Interviewer: How does an antibody grip a surface that mixes basic side chains, acids and histidines with only scattered hydrophobic spots? That is the problem at this site on RelE, an addiction module toxin.

The target sequence is MFVLKPTNQFDKDIKLMKKRSAKNINLIKDFLFKLEIDGVSGIDKKHRPHKLVGNYKDNWEAHIKPDLLIIWFEITEEKEIILLRVGTHSDLF

The starting Fv is VH: QVQLVQSGAEVKKPGASVKVSCKAFGYTFTDSYIHWVRQAPGQGLEWVGWIKPDSGVTNYAQKFQGRVTMTRDTSISTAYMELSRLRSDDTAVYYCAREQLKGAYFDIWGQGTMVTVSS VL: DIQMTQSPSSVSASVGDRVTIACRASESIDDELNWYQQRPGKAPQLLIYAATNLYSGVPSRFSGSGSGTDFTLTINSLQPEDFATYYCQQYDEYPLTFGGGTKLEIK

Computed backbone of the complex, before any changes:
């Protein structure tokens, strides 16, 4: 089990998403539940989790939906996950 | 000007493989996704998958999993799609299309590559 | 997989007519729908994104509406160059799927 630690920006991203889409909030909750269990290893391959390059180097990205992305960082030795961003491509890039 | 230019038409026998190229011009190749979409003669559009050129990460429609391989060469701004174990119902025009990181739509399309599979 | 059903499959109309093309999703896709135009022998071209937004350079006679499961593309004052097949496409979930197309024939 990992401890999920949202950043201030992640909390802002969630707040914005709550105003837009109850469906997306439910999908994010389901994804975070699985991420909490085993980190990236618990994520279904359909979400295509992968490490980013460039400014987010060594951070993980997955597609919760085609246009719903989540970015996080794993601290494996501490069993911690830092939740960085969640949103559409337009929100994040 | 921004464009995607694809390789020429191919005629293949059943069981063979085909590799189609898609060269990007006029934009930063690594700042996008390249999707592949096919269209059988007289038919609609079917999504095959995408590649992220910066990382090389791919995502394939389940229908093509195990037969399709998407790659890229960032030094020449070129994406590739290879389809193996061809059969007659793979006869189609194969398009590459750009999805910009800021949108969720295909704003630039290649001209298409006809792949004909016949015995 | 989300099935996209377009209607009608074909339509004949005259220059200057108003044409409406429908697209229905098998489940709610909110506003995550694009419209493409494909002229004969050409690659598709983007018309509308996110159900209602006109893509840059697309004539204002095109408009999109709808959300959830029911979407509409409208062409006001049909022009000869609008002879084409029109496709809707959802991006709510993978695999990305297209409608079967609506062929618009100009009389």

Designer: Both the structures and the changes in binding are computed, with nothing measured in a lab. H: and L: mark the antibody's heavy and light chains, each numbered sequentially; residues without a prefix belong to RelE.

Interviewer: What happens with H:N59E, L:D92W and L:E93L?

Designer: The modelled interface deteriorates sharply. In the baseline, our best design so far, H:N59 in CDR-H2 rests against R48, while in CDR-L3, L:D92 forms salt bridges with K23 and K65 and L:E93 grazes P66. The variant cannot be placed reliably. Losing those bridges is a plausible cause, though not an isolated one.

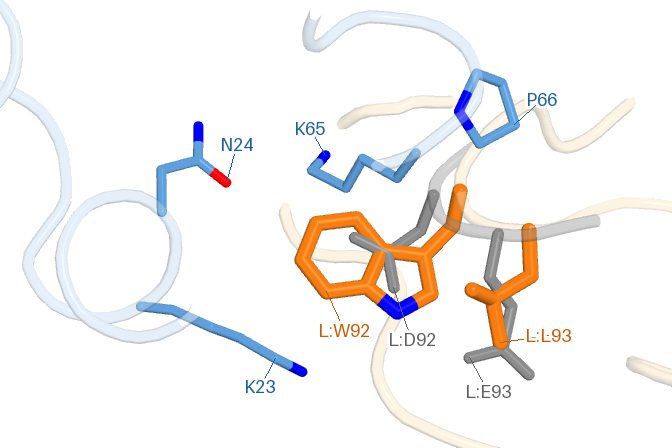
L:D92W and L:E93L near K23, N24, K65 and P66, with old side chains gray, new ones orange and target residues blue. Only one of the repeated predictions is pictured each time, with dashes for its possible hydrogen bonds; the discussion ignores those that don't recur across predictions.

Interviewer: And H:V57S, in CDR-H2?

Designer: It is predicted to be harmful. Serine lies against H50 as valine does, but the surroundings rearrange. H:K52 loses its salt bridge to E61, and H:T58 its backbone hydrogen bond to R48. New hydrogen bonds from H:Y33 to E61, H:N59 to R48 and H:E99 to H89 apparently fail to compensate.

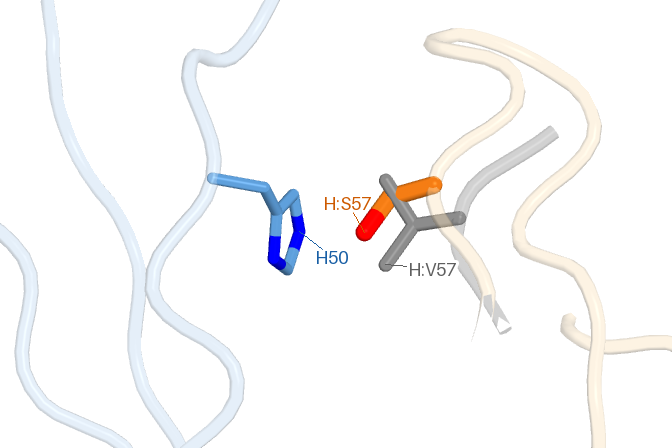
H:V57S beside H50.

Interviewer: What about H:T58Y with L:Y91I?

Designer: The pair is predicted to be deleterious. The backbone bond from H:T58 to R48 gives way to a glancing contact. In CDR-L3, L:Y91 leans on D67, whereas isoleucine only brushes P66 and D67. Either loss could matter.

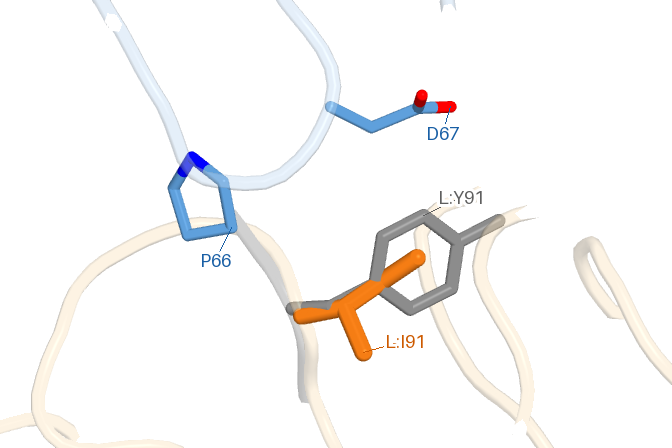
L:Y91I beside P66 and D67.

Interviewer: How do H:K102W, L:D92Q and L:E93T fare?

Designer: They are predicted to be very harmful, leaving no trustworthy binding arrangement. H:K102 in CDR-H3 normally sits against F93, and L:E93 skims P66. Glutamine keeps L:92 polar but, like the earlier tryptophan, removes the charge facing K23 and K65, which may explain both results.

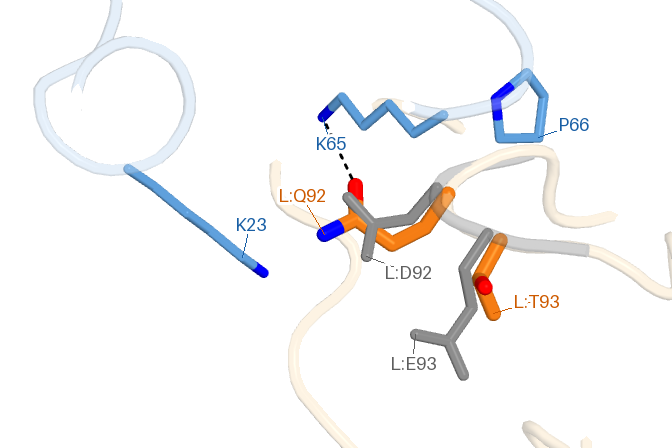
L:D92Q and L:E93T near K23, K65 and P66.

Interviewer: Suppose CDR-H2 takes H:D54Y, H:S55K and H:T58S?

Designer: The modelled interface deteriorates severely, and the new contacts are uncertain. Originally H:D54 meets V53, H:S55 brushes H50 and H:T58 bonds to R48. Added bulk and positive charge may suit this target loop poorly, since it already carries K51.

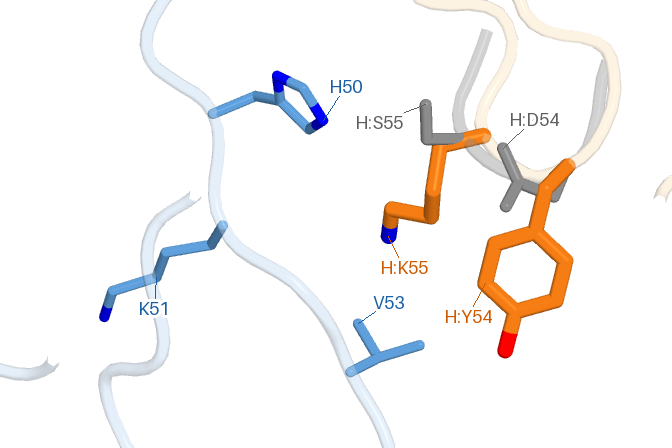
H:S55K and H:D54Y near H50, K51 and V53.

Interviewer: What comes of H:G103N, L:D30E and L:Y94W?

Designer: The modelled interface improves, and this design becomes the baseline. Where L:Y94 covers P66, the larger tryptophan also reaches R48 and H63, although H:W50 gives up its H63 contact. In CDR-L1, the longer glutamate trades a faint touch on K23 for a hydrogen bond to S21. H:103 grazes H89 either way. The light chain's added reach seems helpful, but the credit cannot be divided.

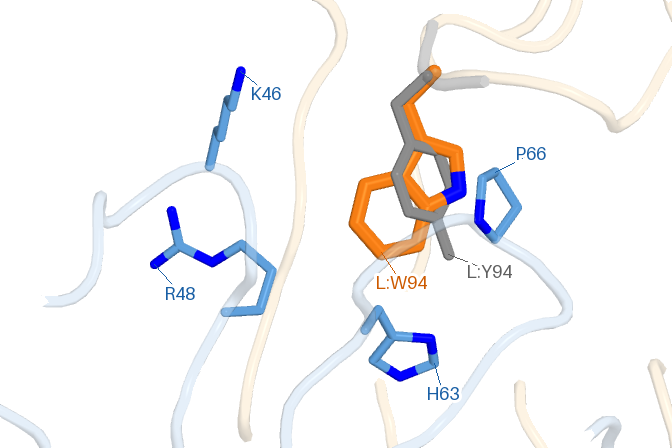
L:Y94W among K46, R48, H63 and P66.

Interviewer: And H:S55D, H:N103S and L:L96I?

Designer: That design is predicted to be strongly deleterious, with no dependable placement. In the baseline, H:S55 only skims H50 and V53, H:N103 skims H89, and L:L96 in CDR-L3 presses on P66. Isoleucine's different branching might spoil that fit, but the contacts do not settle it.

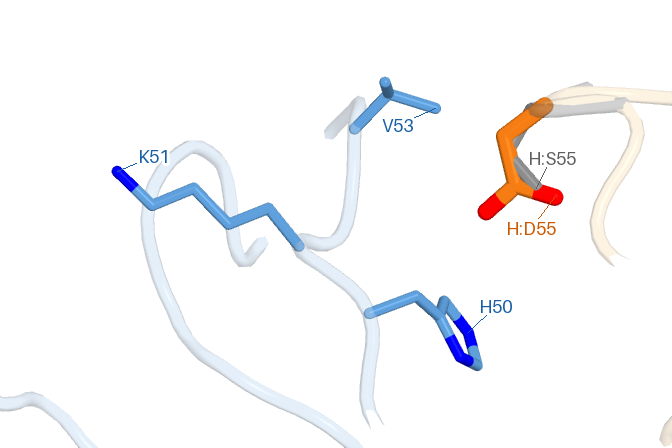
H:S55D near H50, K51 and V53.

Interviewer: What do H:P53A and H:S55A do?

Designer: They are predicted to be beneficial, and both join the baseline. H:53 has no consistent target contact before or after, while H:A55 adds a faint touch on K51 to those on H50 and V53. That explains little; perhaps CDR-H2 settles more comfortably.

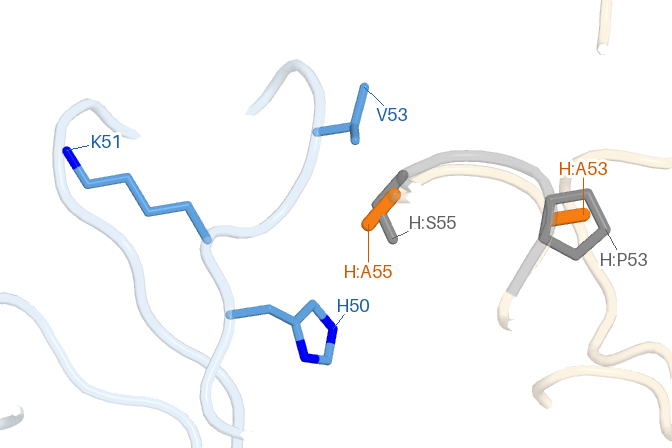
H:S55A and H:P53A near H50, K51 and V53.

Interviewer: How about H:Y33H, H:L101E and L:W94S?

Designer: Together they are predicted to be very harmful. H:Y33 in CDR-H1 both packs against and hydrogen-bonds to H63 and H89, H:L101 lightly touches H89 and F93, and L:W94 spans R48, H63 and P66. No reliable complex emerges, possibly because two large aromatic surfaces shrink at once.

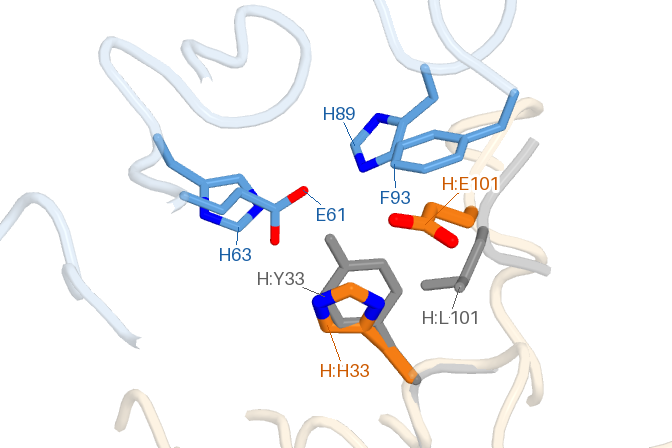
H:Y33H and H:L101E, laid onto the earlier design's pose, near E61, H63, H89 and F93.

Interviewer: And H:Y33L with L:Y91K?

Designer: The modelled interface deteriorates greatly, leaving the antibody's position unclear. Leucine cannot reproduce tyrosine's hydrogen bonds to H63 and H89. Lysine could in principle pair with D67, but it replaces a ring already resting there.

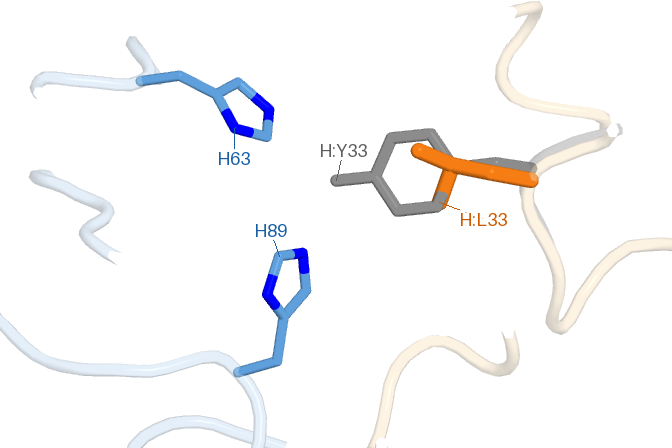
H:Y33L beside H63 and H89.

Interviewer: What does H:K52T do alone?

Designer: It is predicted to be highly deleterious. This CDR-H2 lysine lies along H50, hydrogen-bonds to it and forms a salt bridge with E61 on a target strand. Threonine scarcely reaches H50. Elsewhere, H:W50 loses contact with R48, and H:K102 its backbone bond to S90. Both length and charge probably count.

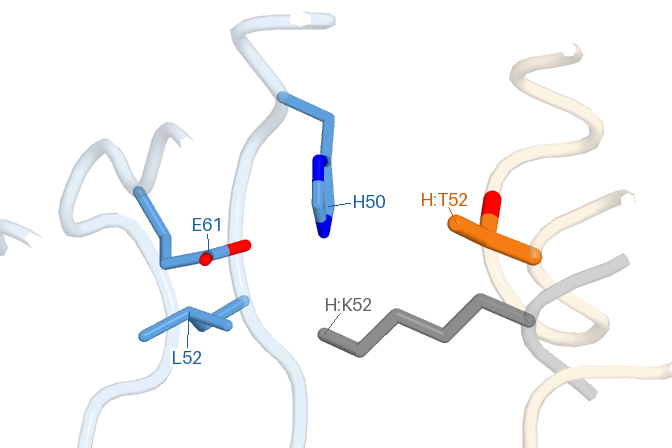
H:K52T near H50, L52 and E61.

Interviewer: And H:Y33W?

Designer: The modelled interface deteriorates markedly. Tryptophan still covers H63 and H89 but hydrogen-bonds to neither. H:K52 also loses its bond to H50, while H:E99 gains one to H89. Aromatic packing alone seems insufficient, which points to tyrosine's hydroxyl and size.

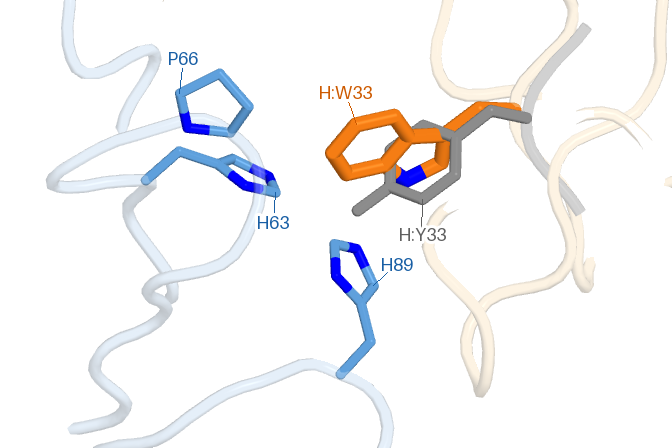
H:Y33W near H63, P66 and H89.

Interviewer: What about H:N103Q, in CDR-H3?

Designer: The prediction is that it is harmful. Both amides just graze H89, so the contacts offer no explanation.

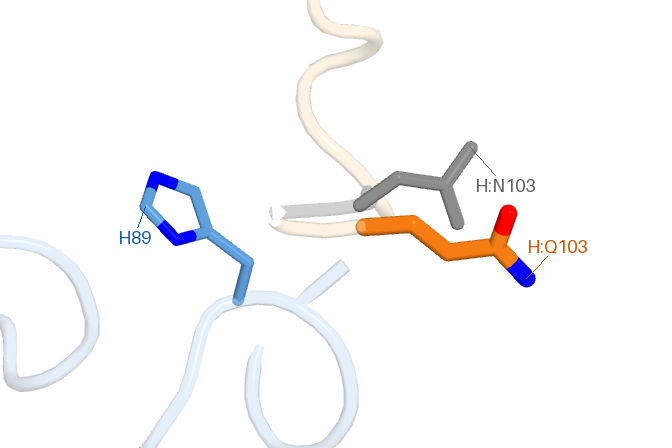
H:N103Q beside H89.

Interviewer: And H:E99Q, in the same loop?

Designer: It is predicted to be helpful and enters the baseline. Contact with H89, on a target helix, stays marginal. Removing a charge while keeping the shape might lower the cost of shedding water, but that is an inference.

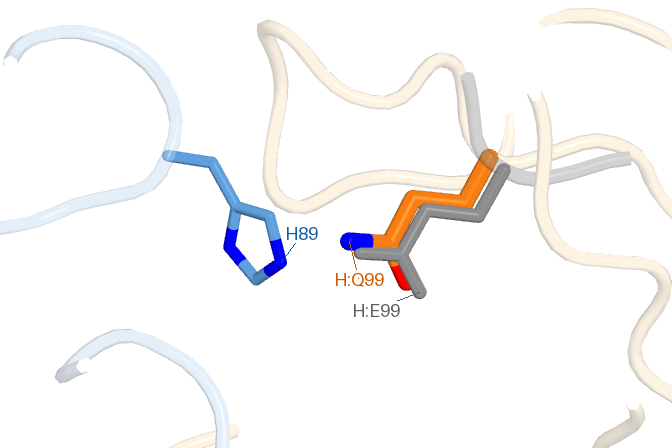
H:E99Q beside H89.

Interviewer: What follows from H:W50V and H:K102L?

Designer: A large deterioration of the modelled interface. H:W50 in CDR-H2 lies against R48 and H63, and valine holds neither. Leucine preserves lysine's F93 packing and the bond between its backbone and that of S90. H:D54 loses V53, though H:A55 now meets H50 and L:W94 meets K65. The missing tryptophan is the likelier cause.

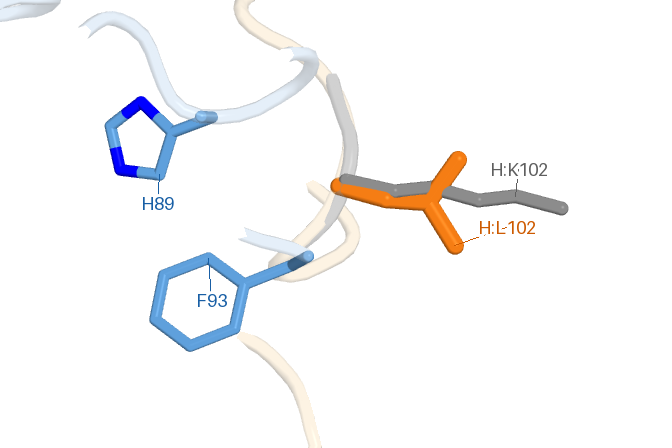
H:K102L near H89 and F93.

Interviewer: How do H:W50S, H:L101W and L:E93W fare?

Designer: These substitutions are predicted to be deleterious. Serine abandons R48 and H63, and H:N59 also slips off R48. H:W101 keeps leucine's contact with F93, while L:93 goes from brushing P66 to resting on K65, as L:W94 now does too. Those additions may partly offset shrinking H:50.

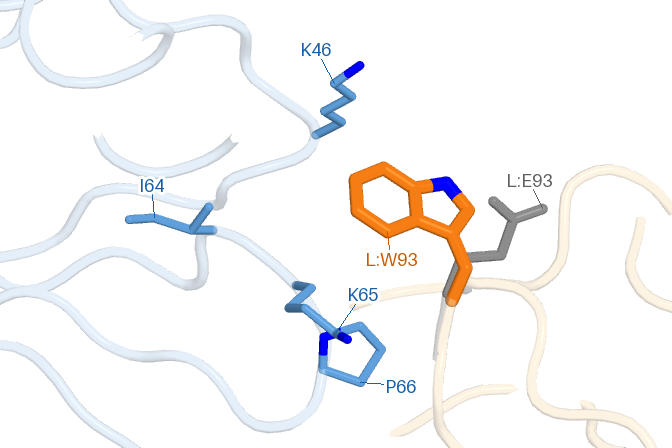
L:E93W near K46, I64, K65 and P66.

Interviewer: Which design is best overall?

Designer: The one carrying H:P53A, H:S55A, H:E99Q, H:G103N, L:D30E and L:Y94W. Its modelled interface is greatly improved over the start and is predicted with confidence.

Its sequence is VH: QVQLVQSGAEVKKPGASVKVSCKAFGYTFTDSYIHWVRQAPGQGLEWVGWIKADAGVTNYAQKFQGRVTMTRDTSISTAYMELSRLRSDDTAVYYCARQQLKNAYFDIWGQGTMVTVSS VL: DIQMTQSPSSVSASVGDRVTIACRASESIEDELNWYQQRPGKAPQLLIYAATNLYSGVPSRFSGSGSGTDFTLTINSLQPEDFATYYCQQYDEWPLTFGGGTKLEIK

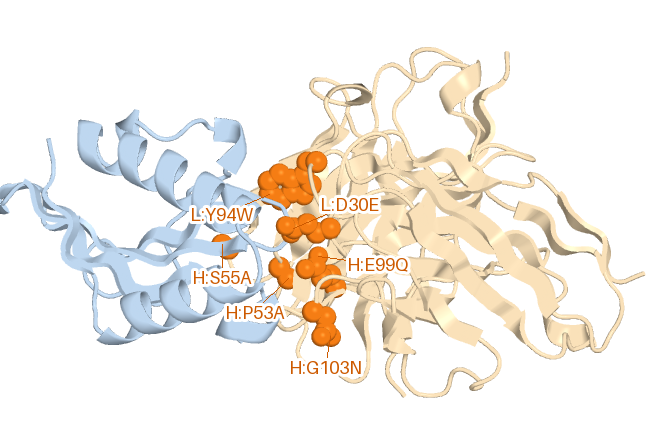
The whole final complex, with RelE pale blue, the antibody pale orange and side chains that differ from the start as orange spheres.

Interviewer: So what does this target want from a binder?

Designer: The predictions favor an aromatic core: tyrosine at H:33 to pack on H63 and H89 and hydrogen-bond to H89, with tryptophans at H:50 and L:94 covering R48, H63 and P66 between them. Around it they favor matched charges, with lysine at H:52 for E61, aspartate at L:92 for K23 and K65, and the retained L:E32 also meeting K65. Glutamate at L:30 reaches S21, while H:V57, L:Y91 and L:L96 supply packing on H50, D67 and P66. At the fringes, the preferred combination has alanines at H:53 and H:55, glutamine at H:99 and asparagine at H:103. The predictions argue against replacing H:Y33 even with another aromatic, shrinking the tryptophans, removing the charges at H:52 or L:92, or crowding the tip of CDR-H2, though several of these lessons rest on substitutions made together.